The site on Prp, the ribosomal processing cysteine protease of Bacillales, posed a problem of mixed chemistry. A loop presented isoleucine and tryptophan beside glycine and glutamine, a helix set a leucine between two acidic glutamates, and a strand added an arginine. A binder had to cover the nonpolar surfaces while accommodating the charges among them.

The target sequence: MVTVQVTRDTIGQWIRQVSISGHALYDDYGKDIVCAAVSSVSINILNAIETLLDVSLEMEEGEDSIVARVPDMEEPNRAEHVQLLMETLVYSLNAIAKEYPSFVSVRES

The starting design, a 113-residue nanobody: EVQLVESGGGVVQPGGSLRLSCVASRITVSSNAMAWYRQTPGNQRDWLATIYSFGYIRYADSVKGRFTVSRDNAKNTVYLQMNSLRPEDTALYYCRDDTNGYWGQGTLVTVSS

The two are predicted to dock like this:
């Protein structure tokens, strides 16, 4: 199962961190469309944050995991744009989890 | 200096409705993330809802379906429409500019028979 954990600020409820770990195990490695969907959405949106908004996310990558943390930012407009893309990421992962509930789980904390 | 002034609080029976207003000065509500919070004595402030500058709205699960946030850019005002009010909704309600960290003074809502 892929586990997605979303961490938000206690004040404002802005996304501070997204953690994605595990394997869907929907199909064999190389054929697993659920793993492919999660990876494609996650990699592309995180790269878009860094490339389009010129923001360096605090990234930790393991064999079966990625943790992306939003840094403190001085510019308010850029901070809201990062949130738009982070919310898009969470929205997209929730859509996959709704379609494949036994293989993808999204948790809020 | 930035000011956020809440109004529209009062006493209402369970099941009733209220609309709160937050009038902003020296900031533009359409250019900032604006949010509503509430607090009861001796407790932490609870986040209720946020409207982002790009128009996306999020609600806390406890109020989803009962509360609606909107804004009127011409009046530089954010609203909280509260329906199906319950006694546990009794609190001091705050508007906040979440982008810049400015708080209003609050407006009291009391839900009782």
């Amino acid at each position: 199962m892929v586990t997605v954990q979303v961490t938000r600020d206690t004040i404002g409820q802005w996304i501070r961190q997204v953690s994605i770990s595990g394997h869907a195990l929907y199909d064999d490695y190389g054929k697993d469309i659920v793993c492919a969907a999660v990876s494609s959405v996650s990699i592309n949106i995180l790269n878009a944050i860094e490339t389009l908004l010129d923001v360096s996310l605090e990234m930790e990558e393991g064999e079966d995991s990625i943790v992306a943390r939003v840094p403190d930012m001085e510019e308010p407009n850029r901070a809201e744009h990062v949130q738009l893309l982070m919310e898009t990421l969470v929205y997209s992962l929730n859509a996959i989890a709704k379609e494949y509930p036994s293989f993808v789980s999204v948790r809020e904390s | 200096e930035v000011q956020l002034v809440e109004s529209g609080g009062g006493v209402v029976q369970p099941g009733g409705s209220l609309r709160l207003s937050c009038v902003a000065s020296r900031i533009t509500v359409s250019s900032n993330a604006m949010a509503w919070y509430r607090q009861t004595p001796g407790n932490q402030r609870d986040w209720l809802a946020t409207i982002y500058s790009f128009g996306y709205i999020r609600y806390a699960d406890s109020v989803k379906g009962r509360f609606t946030v909107s804004r009127d850019n011409a009046k530089n005002t954010v609203y909280l429409q509260m329906n199906s009010l319950r006694p546990e909704d009794t609190a001091l309600y705050y508007c906040r500019d979440d982008t810049n960290g400015y708080w209003g003074q609050g407006t009291l809502v009391t839900v009782s028979s």

All structures and binding effects described here were computational predictions rather than laboratory measurements. Residues are numbered sequentially along each chain, not by an antibody scheme.

In the starting model, the binder's Ala33 (CDR1), Tyr52 (CDR2) and Asp98 (CDR3) gathered around the target's Trp14, while framework Tyr37 and Trp47 met the same loop at Ile11, Gly12 and Gln13. Other CDR2 residues faced the target's helical Glu80, Leu84 and Glu87 and its strand residue Arg8. Each round made one swap in the parent, meaning the best design up to that point.

## Round 1: F54W

Introduced into the starting design, F54W produced a predicted gain in binding. In CDR2, Phe54 had rested against the target's Glu80 and Leu84, and tryptophan kept both while reaching Gln83. The broader ring probably covered the helix more fully. In CDR3, Asp98 gained contact with the target's Gly12 and a backbone hydrogen bond to Trp14, and Thr99 formed a hydrogen bond to the target's Glu80. This variant became the parent.

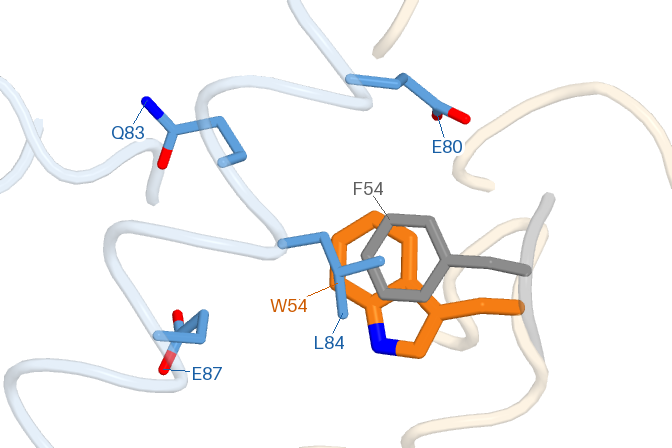
F54W, with the old side chain in gray, the new one in orange, and target residues Glu80, Gln83, Leu84 and Glu87 in blue. These views use one predicted model apiece and draw its polar contacts as dashes; a bond that most other predictions lack is treated as absent in the text.

## Round 2: W54L

Predicted engagement of the target by the W54L variant waned sharply. Leucine gave up the target's Glu80, Gln83 and Leu84 and touched His81 instead. The binder's Tyr52, Tyr56 and Arg58 picked up helix contacts, but Arg58 left the target's Arg8 and Asp98 lost what it had just gained. Hydrophobicity alone apparently could not replace a broad ring, and Trp54 stayed.

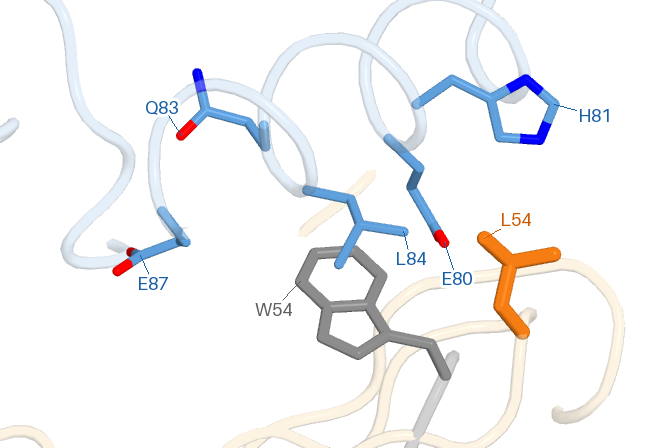
W54L beside the target's Glu80, His81, Gln83, Leu84 and Glu87.

## Round 3: Y52L

Set against the parent, the Y52L variant was predicted to bind far more weakly. Tyr52 of CDR2 had lain against the target's Trp14, and with leucine there the complex could not be modelled reliably. The flat aromatic ring may have suited the tryptophan better than a branched chain did, though no trustworthy new contacts were available to check this. The swap was dropped.

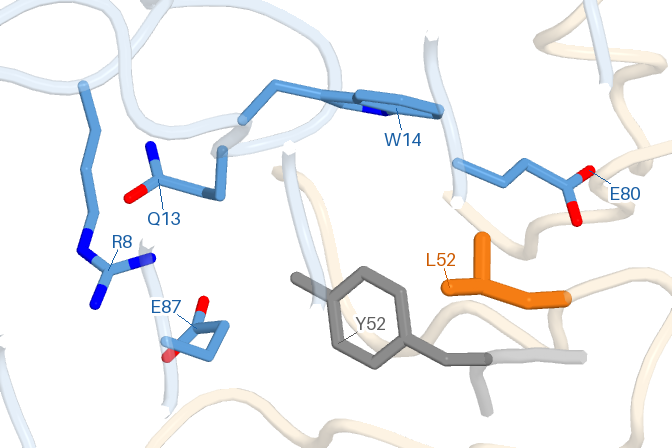
Y52L with target residues Arg8, Gln13, Trp14, Glu80 and Glu87.

## Round 4: D98E

The D98E swap in CDR3 brought a computed gain in binding. Like aspartate, glutamate sat against the target's Gly12 and Trp14, but the backbone hydrogen bond to Trp14 disappeared. An extra methylene might have let the side chain fit the loop more comfortably at the same charge, although the contacts did not explain the improvement. The new parent carried both F54W and D98E.

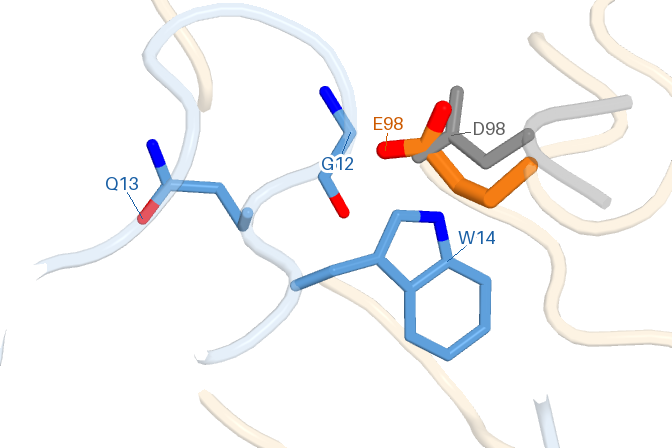
D98E next to the target's Gly12, Gln13 and Trp14.

## Round 5: R58D

With R58D, predicted engagement of the target fell steeply. Arg58 of CDR2 had touched the target's Arg8, putting like charges close together, so an acid might have seemed a natural replacement. Yet the variant had no dependable binding geometry. Aspartate may have been too short to keep that contact, or repelled by the target's Glu87, with which Arg58 had formed a salt bridge in the starting model. Arginine was retained.

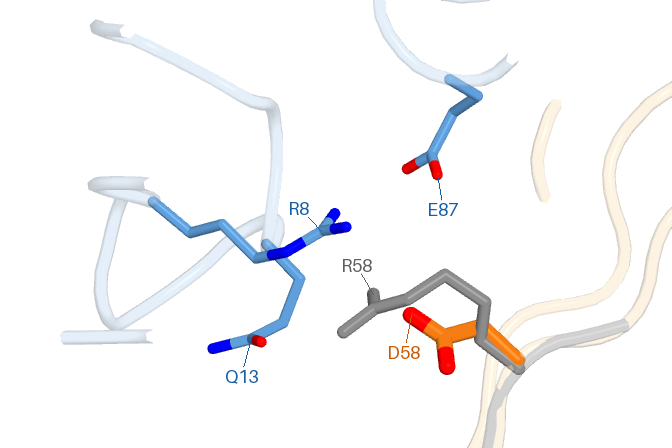
R58D, laid onto the parent's pose, with the target's Arg8, Gln13 and Glu87.

## Round 6: S53I

The S53I variant was expected to bind much more weakly than the parent. Ser53 of CDR2 had hydrogen-bonded to the target's Glu80 through both backbone and side chain, whereas isoleucine merely leaned against it. The binder's Thr99 also left the target's Pro76 and settled against Glu80. Replacing a carboxylate's hydrogen-bond partner with hydrocarbon was the likely cost, and the parent kept its serine.

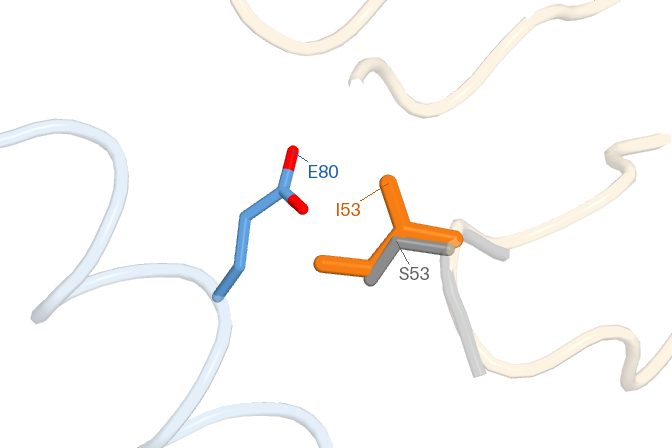
S53I facing the target's Glu80.

## Round 7: R96L

Placed in the parent, R96L caused a large predicted loss in binding. Arg96 of CDR3 had lain alongside the target's Ile11, a nonpolar partner that leucine might have been expected to suit, but the variant could not be placed on the target with confidence. Arginine has a long hydrocarbon stem, and its reach, or a structural role for its charged tip, may have mattered. The swap was not kept.

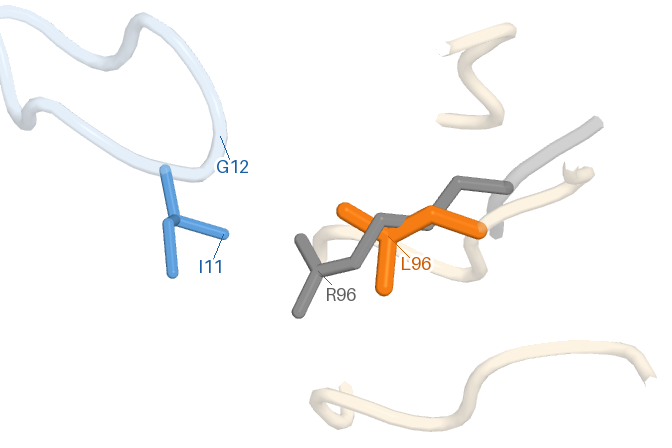
R96L near the target's Ile11 and Gly12.

## Round 8: W54V

Modelled engagement by the W54V variant weakened greatly. Of the target residues that tryptophan had covered, valine kept Leu84 and lost Glu80 and Gln83. A new contact between the binder's Tyr56 and the target's Glu87 did not compensate. As with leucine, a smaller aliphatic group seemed unable to span this face of the helix, so the parent was unchanged.

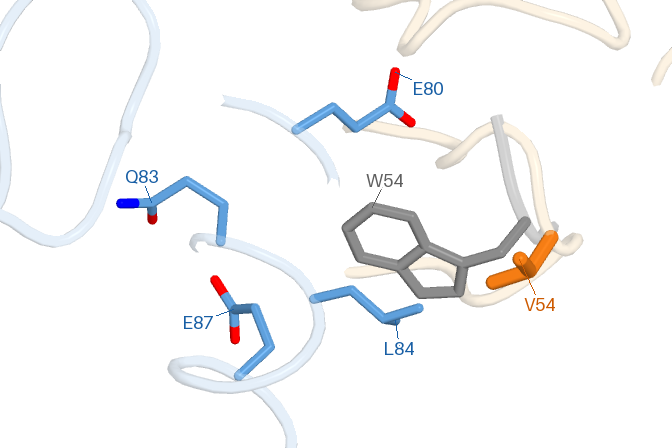
W54V with the target's Glu80, Gln83, Leu84 and Glu87.

## Round 9: A33S

Compared with the parent, the A33S variant was predicted to bind more tightly. Ala33 of CDR1 had touched the target's Trp14 and offered a backbone hydrogen bond to Glu80. Serine preserved the Trp14 contact and bonded to Glu80 through its side chain instead, suggesting that a small hydroxyl could serve the acid without crowding the ring.

Nearby, the binder's Trp54 traded the target's Glu80 for Glu87, Thr99 settled against Glu80, and Ser53 lost its backbone bond to that residue. A33S joined F54W and D98E in the parent.

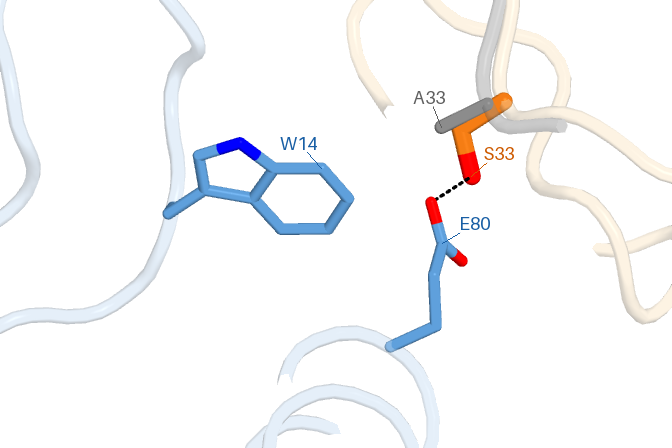
A33S with the target's Trp14 and Glu80.

## Round 10: R96V

The R96V swap produced a large computed loss in binding. Where arginine had met the target's Ile11, valine made no consistent contact. The binder's Tyr37 also lost Ile11, and Ser33 and Tyr52 both lost the target's Trp14. Together with the leucine result, this suggested that Arg96 helped seat the binder on the whole loop, and it was retained.

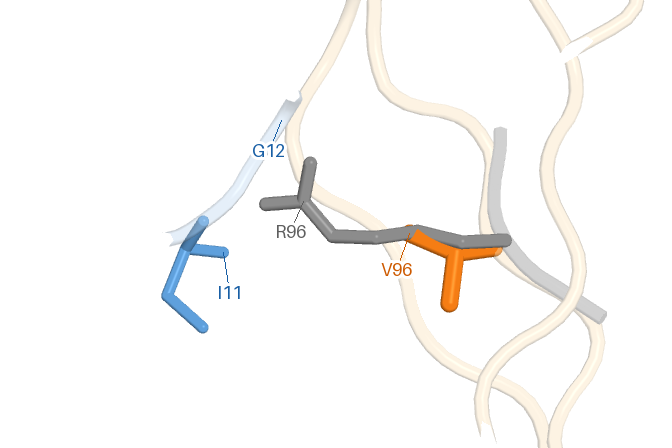
R96V beside the target's Ile11 and Gly12.

## Round 11: N100F

Predicted engagement by the N100F variant persisted essentially unchanged. Asn100 of CDR3 had only grazed the target's Pro76, and phenylalanine made fuller contact with it. Aromatic rings often pair well with proline, but this contact may have been too peripheral to matter. The parent kept Asn100.

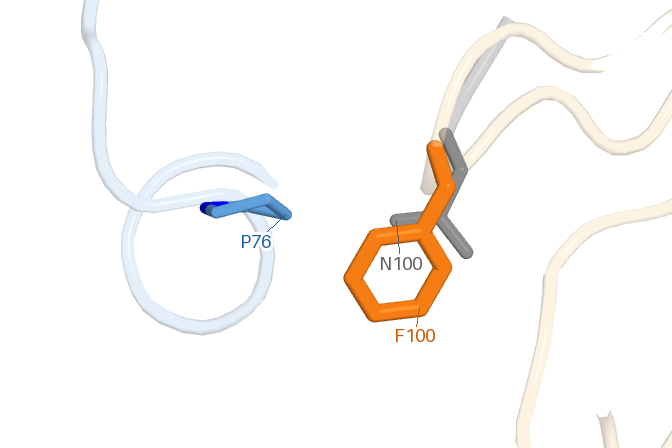
N100F next to the target's Pro76.

## Round 12: W54N

Relative to the parent, the W54N variant was predicted to bind far more weakly. Tryptophan by now covered the target's Gln83, Leu84 and Glu87, while asparagine only brushed Leu84. The binder's Tyr52 moved against Leu84 and Glu87, and Arg58 formed a salt bridge with Glu87, but Ser33, Tyr52 and Glu98 all lost the target's Trp14. Removing the large ring appeared to shift the binder at the expense of its hold on the loop. Trp54 stayed.

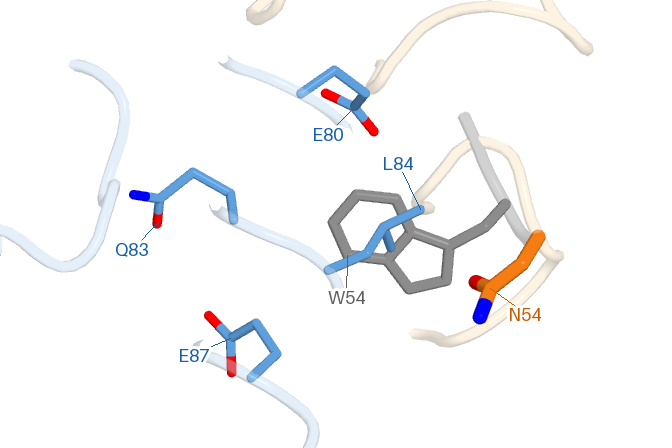
W54N with the target's Glu80, Gln83, Leu84 and Glu87.

## Round 13: Y52S

Introduced into the parent, Y52S produced a predicted loss in binding. In this parent, Tyr52 both touched the target's Trp14 and hydrogen-bonded to Glu87. Serine held no lasting contact, and the binder's Ser33 and Glu98 lost Trp14 as well. A hydroxyl without the ring was presumably too short to link loop and helix. The contacts did not explain why the loss was milder than with leucine in an earlier parent. The swap was discarded.

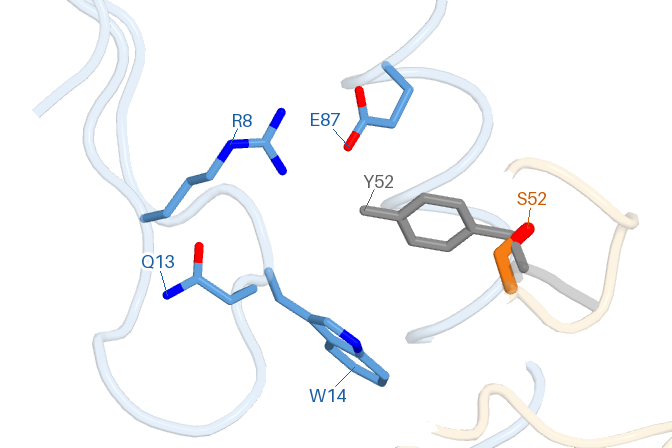
Y52S with the target's Arg8, Gln13, Trp14 and Glu87.

## Round 14: S33P

Computed engagement by the S33P variant dropped sharply. Proline touched the target's Trp14 and Glu80 but, lacking both a hydroxyl and a backbone NH, could not donate serine's hydrogen bond. The binder's Ser53 regained its backbone bond to Glu80, and Trp54 slid back from the target's Glu87 to Glu80. Tyr52 and Glu98 of the binder lost Trp14, suggesting that the rigid ring disturbed its neighbours' fit. Serine was kept.

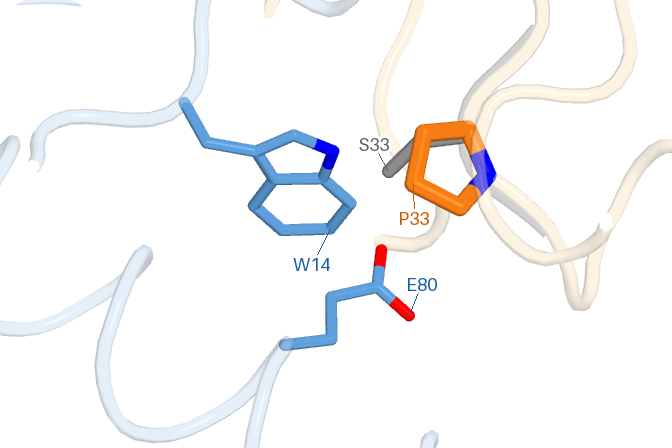
S33P with the target's Trp14 and Glu80.

## Round 15: S33N

The S33N variant was expected to bind much more weakly than the parent. Asparagine lay against the target's Glu80 and bonded to it through the backbone, in place of serine's side-chain bond. It lost the target's Trp14, as did the binder's Tyr52 and Glu98. Polarity alone was therefore insufficient, and the larger amide probably did not fit between the two target residues. The parent stood.

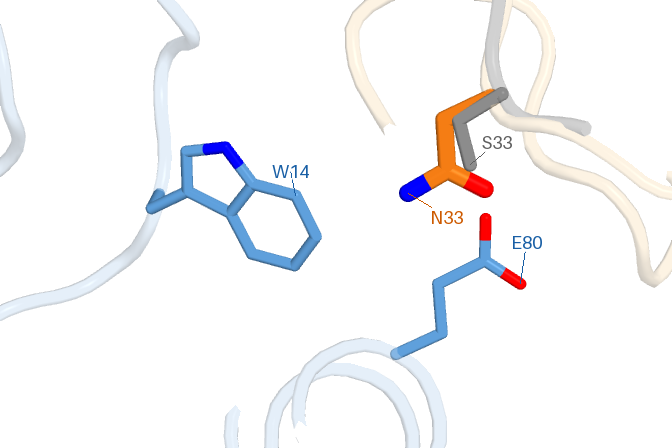
S33N near the target's Trp14 and Glu80.

## Round 16: Y52P

In the parent, Y52P led to a large predicted loss in binding. The swap removed the ring that had met the target's Trp14 and the hydroxyl that had bonded to Glu87, and no credible bound arrangement emerged. Like leucine and serine, proline lacked tyrosine's reach and aromatic face, and it may also have distorted CDR2. It was not carried forward.

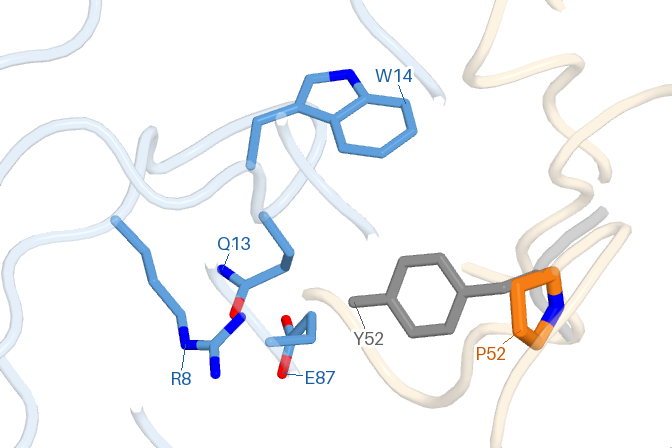
Y52P, laid onto the parent's pose, with the target's Arg8, Gln13, Trp14 and Glu87.

## The resulting design

The best design overall was the one from round 9, combining A33S, F54W and D98E. It was predicted to bind far better than the starting nanobody, and its interface was modelled with confidence.

Its sequence: EVQLVESGGGVVQPGGSLRLSCVASRITVSSNSMAWYRQTPGNQRDWLATIYSWGYIRYADSVKGRFTVSRDNAKNTVYLQMNSLRPEDTALYYCRDETNGYWGQGTLVTVSS

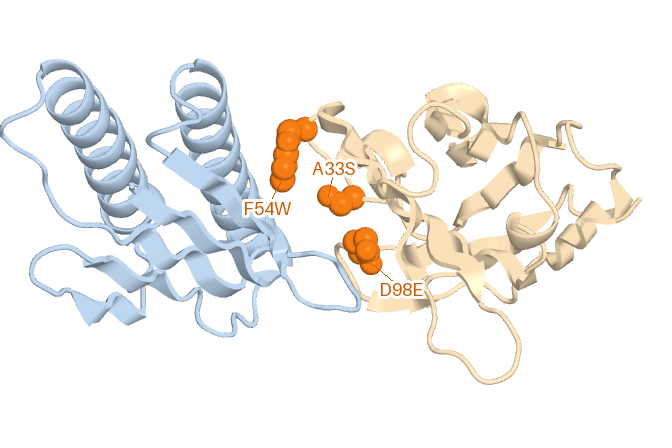
The whole final complex, with the target in pale blue, the binder in pale orange, and the side chains changed by A33S, F54W and D98E as orange spheres.

## What the target wanted

The predictions favored a binder that held the target's loop and helix together. Around the target's Trp14, they favored a small serine at binder position 33, tyrosine at 52, which also bonded to the target's Glu87, and glutamate over aspartate at 98. Position 54 did best with a large aromatic side chain, tryptophan above phenylalanine, across the target's Gln83, Leu84 and Glu87. The target's Glu80 was served by hydroxyls from the binder's Ser33, Ser53 and Thr99.

The binder's long arginines were also preferred over the replacements tried, Arg96 against the target's Ile11 and Arg58 against Arg8 despite the like charge. Framework Tyr37, Trp47 and Trp103 completed the cover of the target's Ile11 to Gln13, although they, like Thr99, were never varied.

The predictions argued against smaller nonaromatic side chains at binder positions 52 and 54, proline or asparagine at 33, isoleucine at 53, aspartate at 58 and short aliphatic groups at 96, while an aromatic ring at 100 added nothing. Above all, they favored keeping the cluster around the target's Trp14 intact, since new helix contacts never made up for its loss.